Q: What is the target, and where does the binder sit?

A: It is an alpha/beta hydrolase from Escherichia coli, possibly just one domain. The binder, a nanobody, sits on a mostly helical surface mixing aromatic, aliphatic and polar side chains. All structures and binding outcomes here are computed estimates, and none has been measured.

Q: The target sequence is: YIRRSVYAYDKWHLQRHRIGVLGFSAGGHIASTFVNQICDFKRSSDSKEQEIFAIPDFVGLIYPVISMKDDVTHPGSRKQLLGDNSTSENIIQYSADLNVTSCFPPVFLLHCCDDDLVSIENSLLMYRGLIEKGVSAEMHLYEKGGHGFSIQWATDLSVGGWIKLFMDWMYSHGFK

The starting nanobody is: EVQLVESGGGLVQAGGSLRLSCVASGITLGFNAMAWYRQPPGNERDWVATILGGLTAYADSVKGRFTVSRDNAKNTLYLQMNSLEPEDTATYYCWDYRFKIWGQGTLVTVSS

This is the structural model for those sequences.
Amino acid sequence: YIRRSVYAYDKWHLQRHRIGVLGFSAGGHIASTFVNQICDFKRSSDSKEQEIFAIPDFVGLIYPVISMKDDVTHPGSRKQLLGDNSTSENIIQYSADLNVTSCFPPVFLLHCCDDDLVSIENSLLMYRGLIEKGVSAEMHLYEKGGHGFSIQWATDLSVGGWIKLFMDWMYSHGFK
Amino acid sequence: EVQLVESGGGLVQAGGSLRLSCVASGITLGFNAMAWYRQPPGNERDWVATILGGLTAYADSVKGRFTVSRDNAKNTLYLQMNSLEPEDTATYYCWDYRFKIWGQGTLVTVSS
Repeated sequence: YIRRSVYAYDKWHLQRHRIGVLGFSAGGHIASTFVNQICDFKRSSDSKEQEIFAIPDFVGLIYPVISMKDDVTHPGSRKQLLGDNSTSENIIQYSADLNVTSCFPPVFLLHCCDDDLVSIENSLLMYRGLIEKGVSAEMHLYEKGGHGFSIQWATDLSVGGWIKLFMDWMYSHGFK
Repeated sequence: EVQLVESGGGLVQAGGSLRLSCVASGITLGFNAMAWYRQPPGNERDWVATILGGLTAYADSVKGRFTVSRDNAKNTLYLQMNSLEPEDTATYYCWDYRFKIWGQGTLVTVSS
């Protein structure tokens, strides 16, 4: 915070104290990979450079794409990211669960078991990766809700209450 | 085996433009953090710009004049330099934060 306060004084004084990222579907892969890349950048950069990018204070991952592995990935997302160049190294490098470090901020995860577009294994793998690195994570799994339900599509199902759970989780971490 | 090769440097008049290229071989750039640095004659290397996924950041001295970009199909990092000033004269290097490798550099000379 000290170097960020020096370089971003006007920005931080004009904003709330907490900034989070919420990623849905393929946006979940973007969000989690973004955090992994910032964490890797901070570990490998000089002290002057460590303030170039800020880590979000929290991450919400909602029915997220996470893994690039054959039996788990969303094929369209992998093709767009890696093309036909799906080497073992690229699959590992771009599977967000495999690149988590203790630098990762607290995470809220949500997924439905009947999601036939993005397998629930993506959230299970991410949760495992987070816990193994000692990252604070909360995961909510629901029997029904499918994919892409957002706040409007799932109002009558048990998953329909997820926004309140997310807000309660944020309050429990002092975010807001 | 992993190499970064810069090109596109040269002599240019003040106010002119150049586009530098950094071609990677032995790695796929993808979303890895990459940067441009420059070394003015007789000085240390200074940070110019960094690209991380879709995010870009610039040193104050080049903000608004330089643009860093990446073309994954060509495995190439670019630096578009506009409104060049004599103070931009330096050898420009690309840097990969993951593999911690430098290119050989390309000289940019901006004459007044």

Numbering runs sequentially along each chain, without an antibody scheme. What does the first round, G53S, do?

A: The binder's Gly53, in CDR2, only grazes the target's Gln37. With serine, predicted affinity is higher, and the change is kept. Ser53 hydrogen-bonds to Gln37 and rests against the target's Phe34, so a small polar side chain seems to fill unused space.

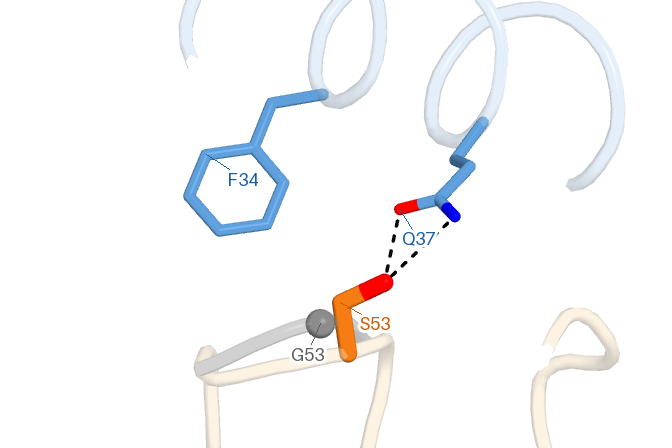
G53S beside target Phe34 and Gln37, with the old side chain gray, the new one orange and target residues blue. Throughout, dashed lines are the polar contacts of just the one model drawn; the text goes by what most predictions agree on, which may be fewer bonds.

Q: What about A57L+Y97F?

A: The binder's Ala57, in CDR2, touches target Phe53. Its Tyr97, in CDR3, lies against target Phe41, Ser45 and Glu49, hydrogen-bonding to the last. The pair scores far below the best design so far and is dropped. No reliable pose emerges. Leucine may crowd the interface, or the tyrosine hydroxyl may be missed.

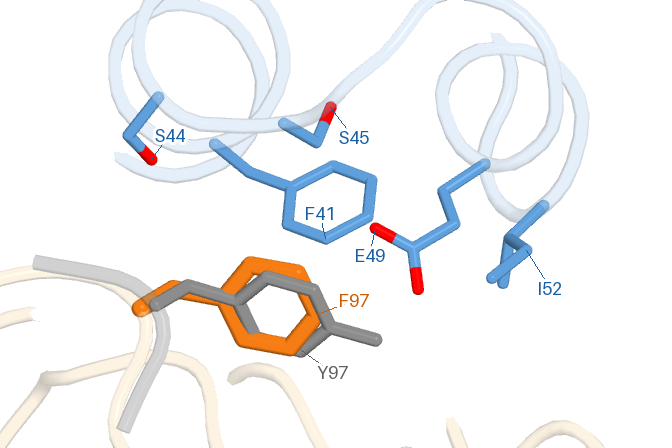
Y97F, laid onto the earlier pose, near target Phe41, Ser45 and Glu49.

Q: How does L52N+G54T fare?

A: Both are in CDR2, where Leu52 contacts target Gln37, Ile38 and Phe53, and Gly54 brushes target Phe34. Predicted binding is much weaker, with no dependable pose, and neither is kept. Asparagine would put a polar amide in a greasy patch, and threonine could strain the loop; either might be responsible.

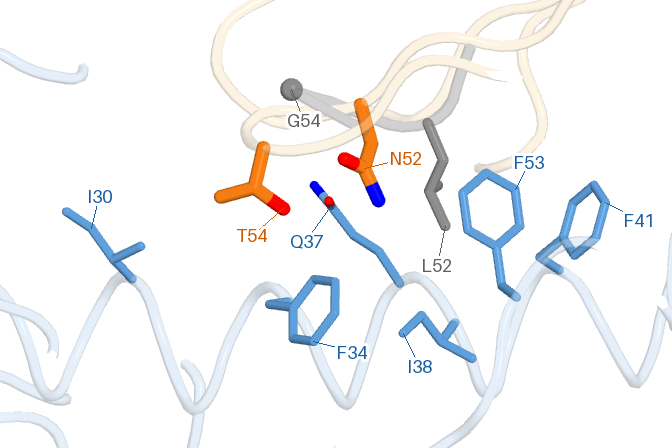
L52N+G54T among target Phe34, Gln37, Ile38 and Phe53.

Q: And Y97I?

A: The binder's Tyr97 still meets target Phe41, Ser45 and Glu49. The predicted effect is negative, so tyrosine stays. The variant has no trustworthy pose, but a shorter, branched side chain presumably cannot replace the ring's flat surface or the hydroxyl's bond to Glu49.

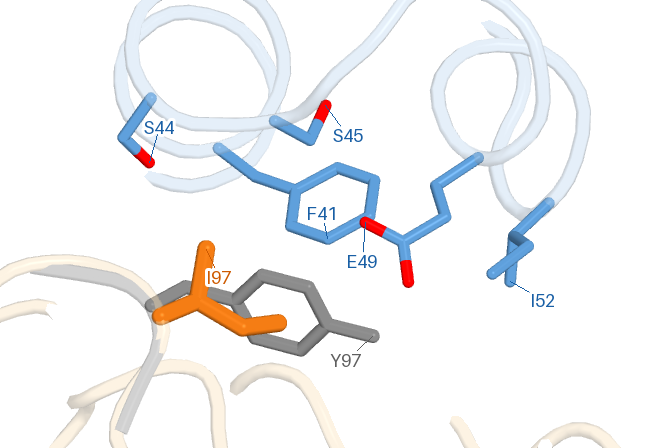
Y97I, laid onto the earlier pose, near target Phe41, Ser45 and Glu49.

Q: What happens with F31Y+Y97F?

A: The binder's Phe31, in CDR1, leans on target Gln37 and Tyr94, while its Tyr97 bonds to target Glu49. Predicted affinity is lower, and both changes are discarded. The pose is uncertain. One ring gains a hydroxyl as the other loses one, and since Y97F again has a partner, its own cost is unknown.

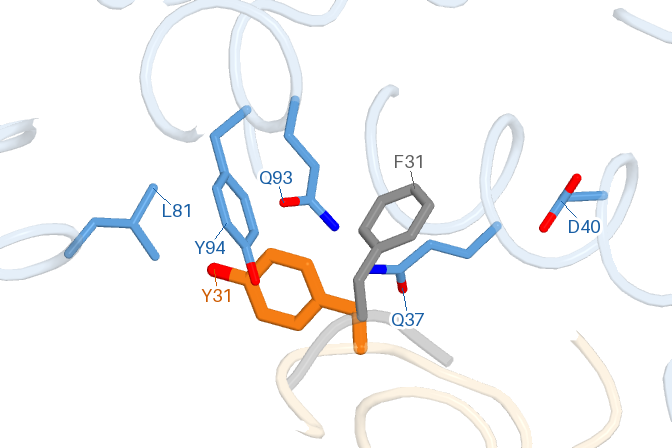
F31Y, laid onto the earlier pose, near target Gln37, Leu81 and Tyr94.

Q: What does T50I+K100E do?

A: Thr50, in CDR2, touches target Phe53, and Lys100, in CDR3, hydrogen-bonds to the backbone of target Ser44. This pair scores above the best design so far and is carried forward. Ile50 reaches target Phe41 as well as Phe53, while Glu100 forms a salt bridge with target Arg43 and a hydrogen bond with Ser44. Added hydrophobic contact and a complementary charge could each help. Elsewhere, the binder's Phe31 picks up target Leu81, and its Tyr97 shifts off Ser45 and Glu49.

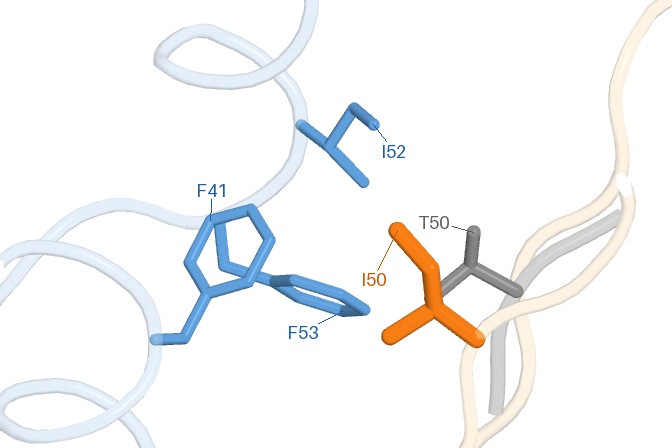
T50I beside target Phe41, Ile52 and Phe53.

Q: How about W95S?

A: Trp95, at the base of CDR3, rests on target Ser44. The predicted effect is strongly negative, and tryptophan is retained. No reliable pose is found. That modest contact hardly explains the drop, so the large ring may also support the binder's own loop.

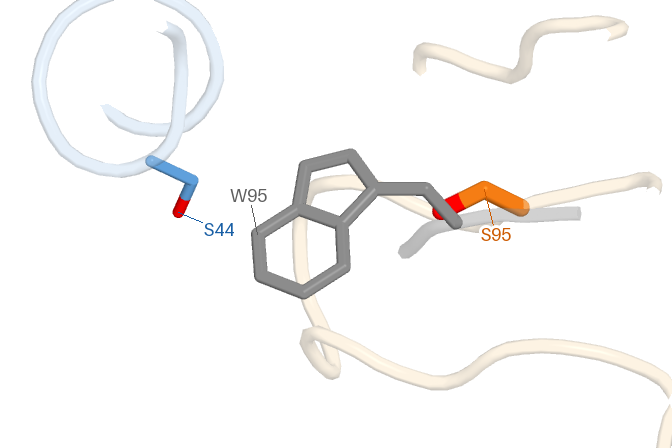
W95S near target Ser44.

Q: And Y97G?

A: The binder's Tyr97 now lies against target Asp40, Phe41 and Ser44, with its backbone bonding to Arg43 and Ser44. Predicted binding is far weaker, so the change is rejected. With no credible pose to inspect, the likely explanation is that glycine removes the ring's packing and loosens the backbone making those bonds.

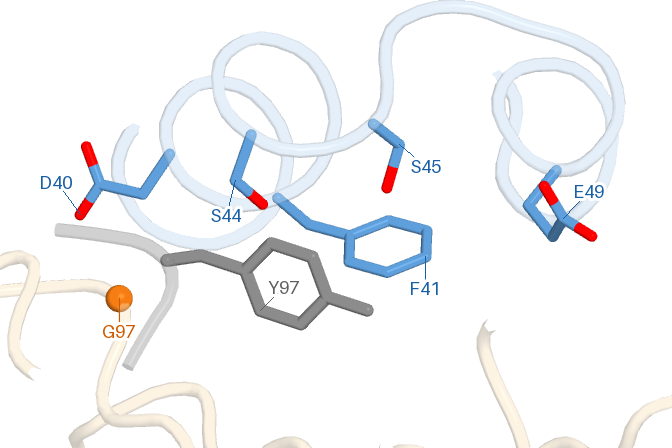
Y97G near target Asp40, Phe41 and Ser44.

Q: What comes of S53Q?

A: The binder's Ser53 hydrogen-bonds to target Gln37 through both backbone and side chain. Glutamine scores below it and is set aside. Gln53 still bonds to Gln37 and touches target Phe34, but the backbone bond is gone. Perhaps the longer side chain keeps the loop from settling as close.

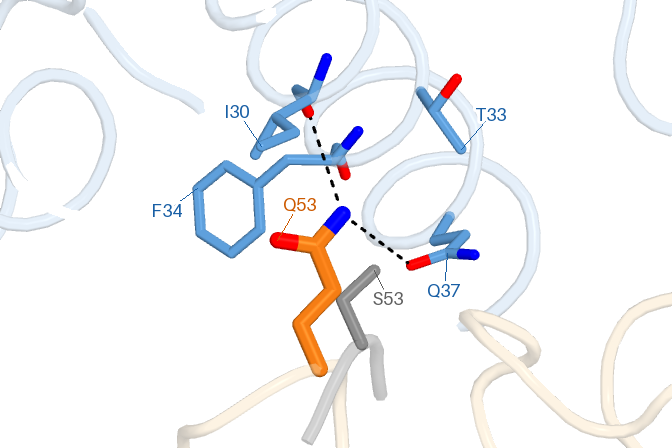
S53Q beside target Phe34 and Gln37.

Q: What about G30M+L52I?

A: Gly30, in CDR1, skims target Tyr94, and the binder's Leu52 contacts target Gln37 and Phe53. Predicted affinity rises, and both changes are adopted. Met30 only grazes target Leu81, whereas the binder's Ile52 adds target Phe34, Ile38 and Phe41 to leucine's contacts. A better fit in this hydrophobic patch is plausible, though neither change is tested alone. The binder's Ser53 loses its side-chain bond to Gln37, and its Trp95 leaves Ser44.

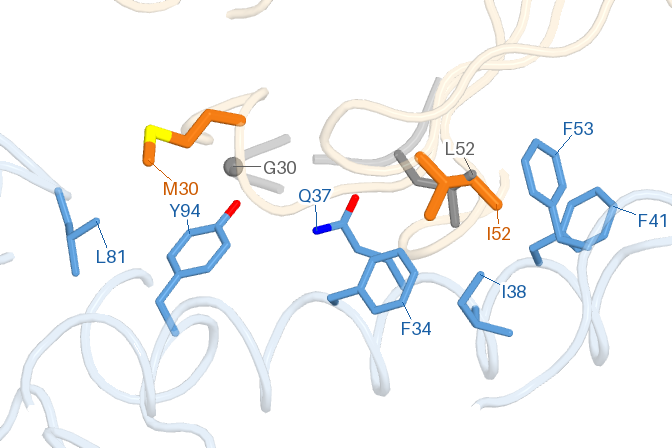
G30M+L52I with target Phe34, Ile38, Phe41, Phe53 and Leu81.

Q: How does T28L fare?

A: Thr28, in CDR1, sits against target Tyr94 and bonds to it through the backbone. Predicted binding is about the same, so threonine stays. Leu28 touches target Asn90 and Tyr94 but lacks the hydrogen bond, which may be an even trade.

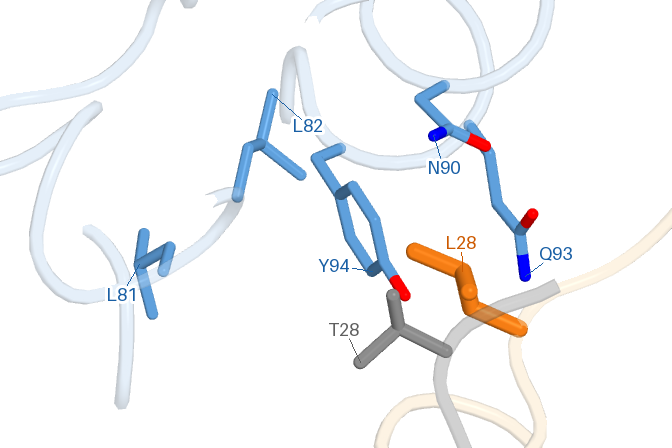
T28L beside target Asn90 and Tyr94.

Q: And N32H?

A: Asn32, also in CDR1, hydrogen-bonds to target Tyr94. The predicted effect is positive, and histidine joins the best design so far. His32 keeps the bond and also packs against the tyrosine, probably because its ring offers both polar atoms and a flat face. The binder's Glu100 also settles against target Ser44.

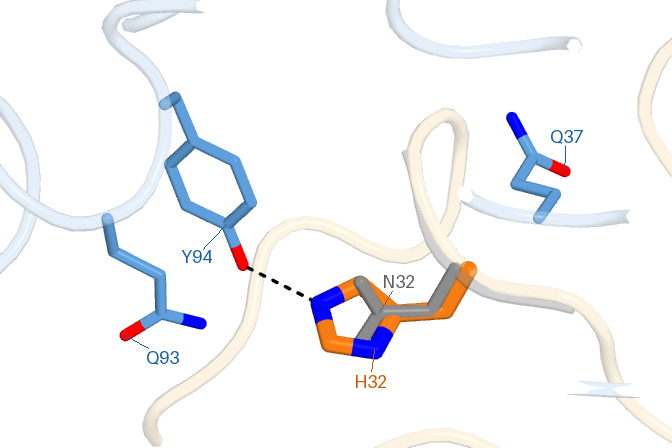
N32H near target Gln37, Gln93 and Tyr94.

Q: What does L55Y do?

A: Leu55, in CDR2, contacts target Phe34 and Phe53. Tyrosine scores about level with it and is not taken up. Tyr55 keeps Phe34 but exchanges Phe53 for target Tyr9, apparently moving the contact without improving it.

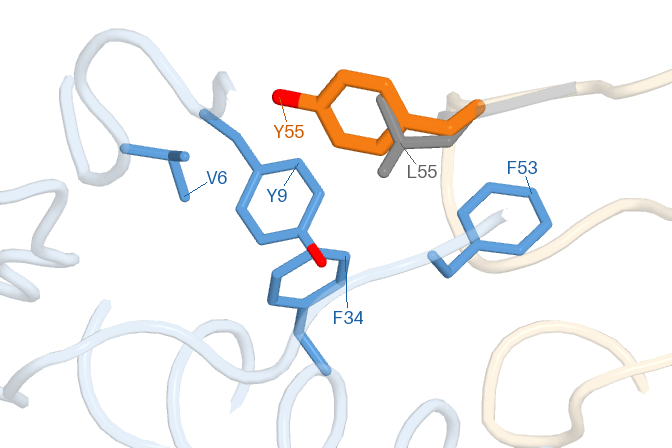
L55Y among target Tyr9, Phe34 and Phe53.

Q: What happens with S53G?

A: The binder's Ser53 now touches target Phe34 and bonds to Gln37 only through its backbone. Predicted affinity is essentially unchanged, and serine remains. Glycine loses the Phe34 contact but preserves the backbone bond. Serine's earlier advantage may have faded when its side-chain bond was lost.

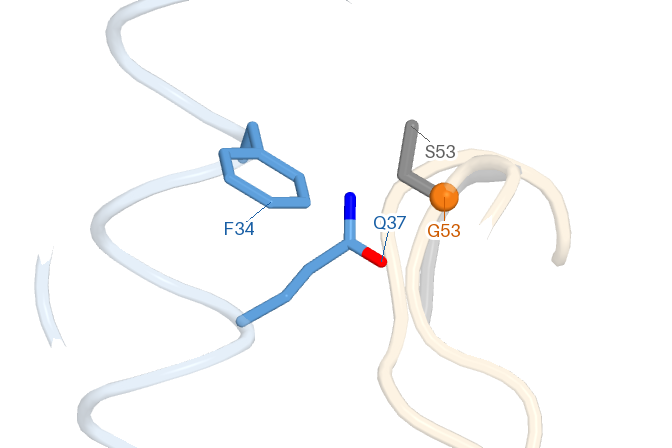
S53G beside target Phe34 and Gln37.

Q: And I50T?

A: The binder's Ile50 lies against target Phe41 and Phe53. The predicted effect is neutral, so isoleucine stays. Thr50 reaches both rings too, suggesting that either branched side chain serves. This hints that K100E mattered more in their shared round, although the surroundings have since changed.

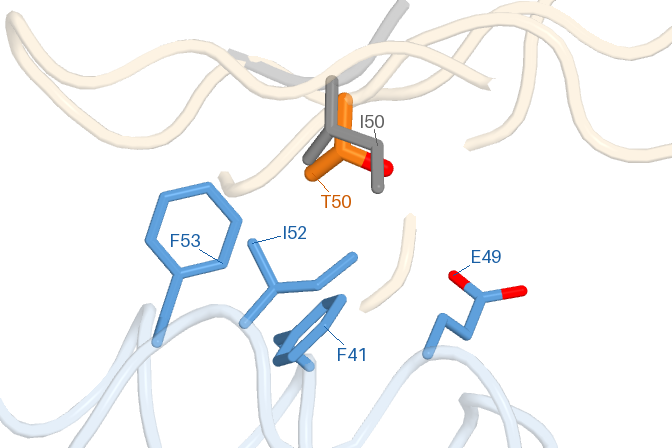
I50T beside target Phe41 and Phe53.

Q: How about I52V+F99S?

A: The binder's Ile52 contacts target Phe34, Gln37, Ile38, Phe41 and Phe53, and its Phe99, in CDR3, touches target Gln93. The pair scores much the same as the best design so far and is not kept. Val52 gives up Phe34 and Phe41, and Ser99 makes no lasting contact. Those lost contacts seem dispensable here, perhaps because valine still covers Ile38 and Phe53.

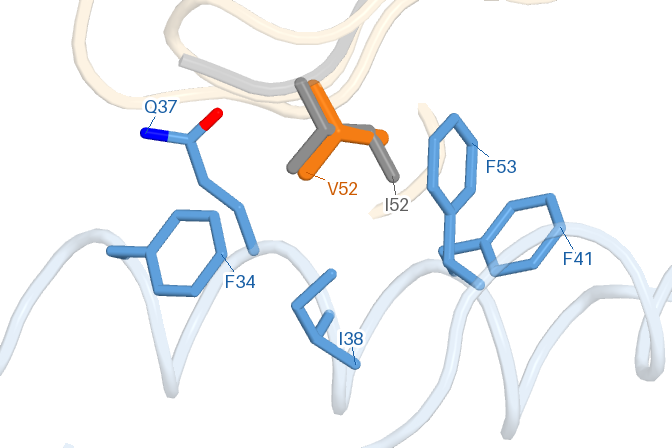
I52V among target Phe34, Ile38, Phe41 and Phe53.

Q: What does A33P do?

A: Ala33, in CDR1, touches target Gln37. Predicted binding is neither clearly stronger nor weaker, and alanine is retained. Pro33 adds target Asp40 and Phe41. The binder's Tyr97 regains its bond to target Glu49 but loses its hold on Asp40 and Arg43, so gains and losses may cancel.

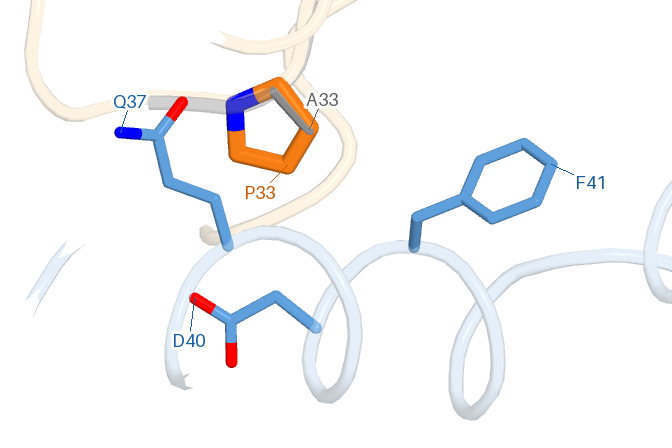
A33P beside target Gln37, Asp40 and Phe41.

Q: Which design is best overall?

A: The one carrying G30M+N32H+T50I+L52I+G53S+K100E. It scores far above the start and has a confidently predicted interface.

Its sequence is: EVQLVESGGGLVQAGGSLRLSCVASGITLMFHAMAWYRQPPGNERDWVAIIISGLTAYADSVKGRFTVSRDNAKNTLYLQMNSLEPEDTATYYCWDYRFEIWGQGTLVTVSS

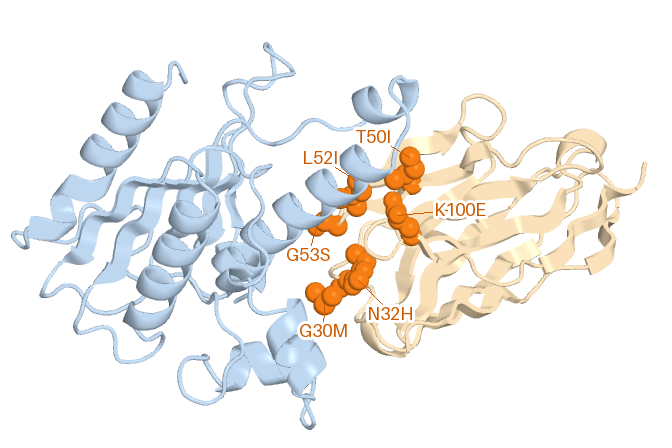
The final complex, with the target pale blue, the binder pale orange and side chains differing from the start as orange spheres.

Q: What does this target want from a binder?

A: The predictions favor hydrophobic cover from CDR2 over the target's Phe34, Ile38, Phe41 and Phe53. That means an aliphatic side chain at binder position 52, isoleucine or threonine at 50, and leucine or tyrosine at 55. Binder position 53 does best small, with its backbone free to bond to target Gln37.

In CDR1, they favor histidine at 32, bonding to and packing against target Tyr94. The binder's Phe31 ends up nestled among target His29, Thr33, Leu81, Leu82 and Tyr94, though it is never changed alone. In CDR3, they favor keeping Trp95 and Tyr97, the latter against target Asp40, Phe41 and Ser44. Glutamate at binder position 100 suits the region around target Arg43 and Ser44, although only its Ser44 contacts persist in the final model.

The clearest changes to avoid are serine at binder position 95, glycine or isoleucine at 97, and glutamine at 53. A57L+Y97F, L52N+G54T and F31Y+Y97F also weaken predicted binding, but only the pairs can be blamed. Extra contacts alone need not raise predicted affinity, especially when they come at the expense of existing ones.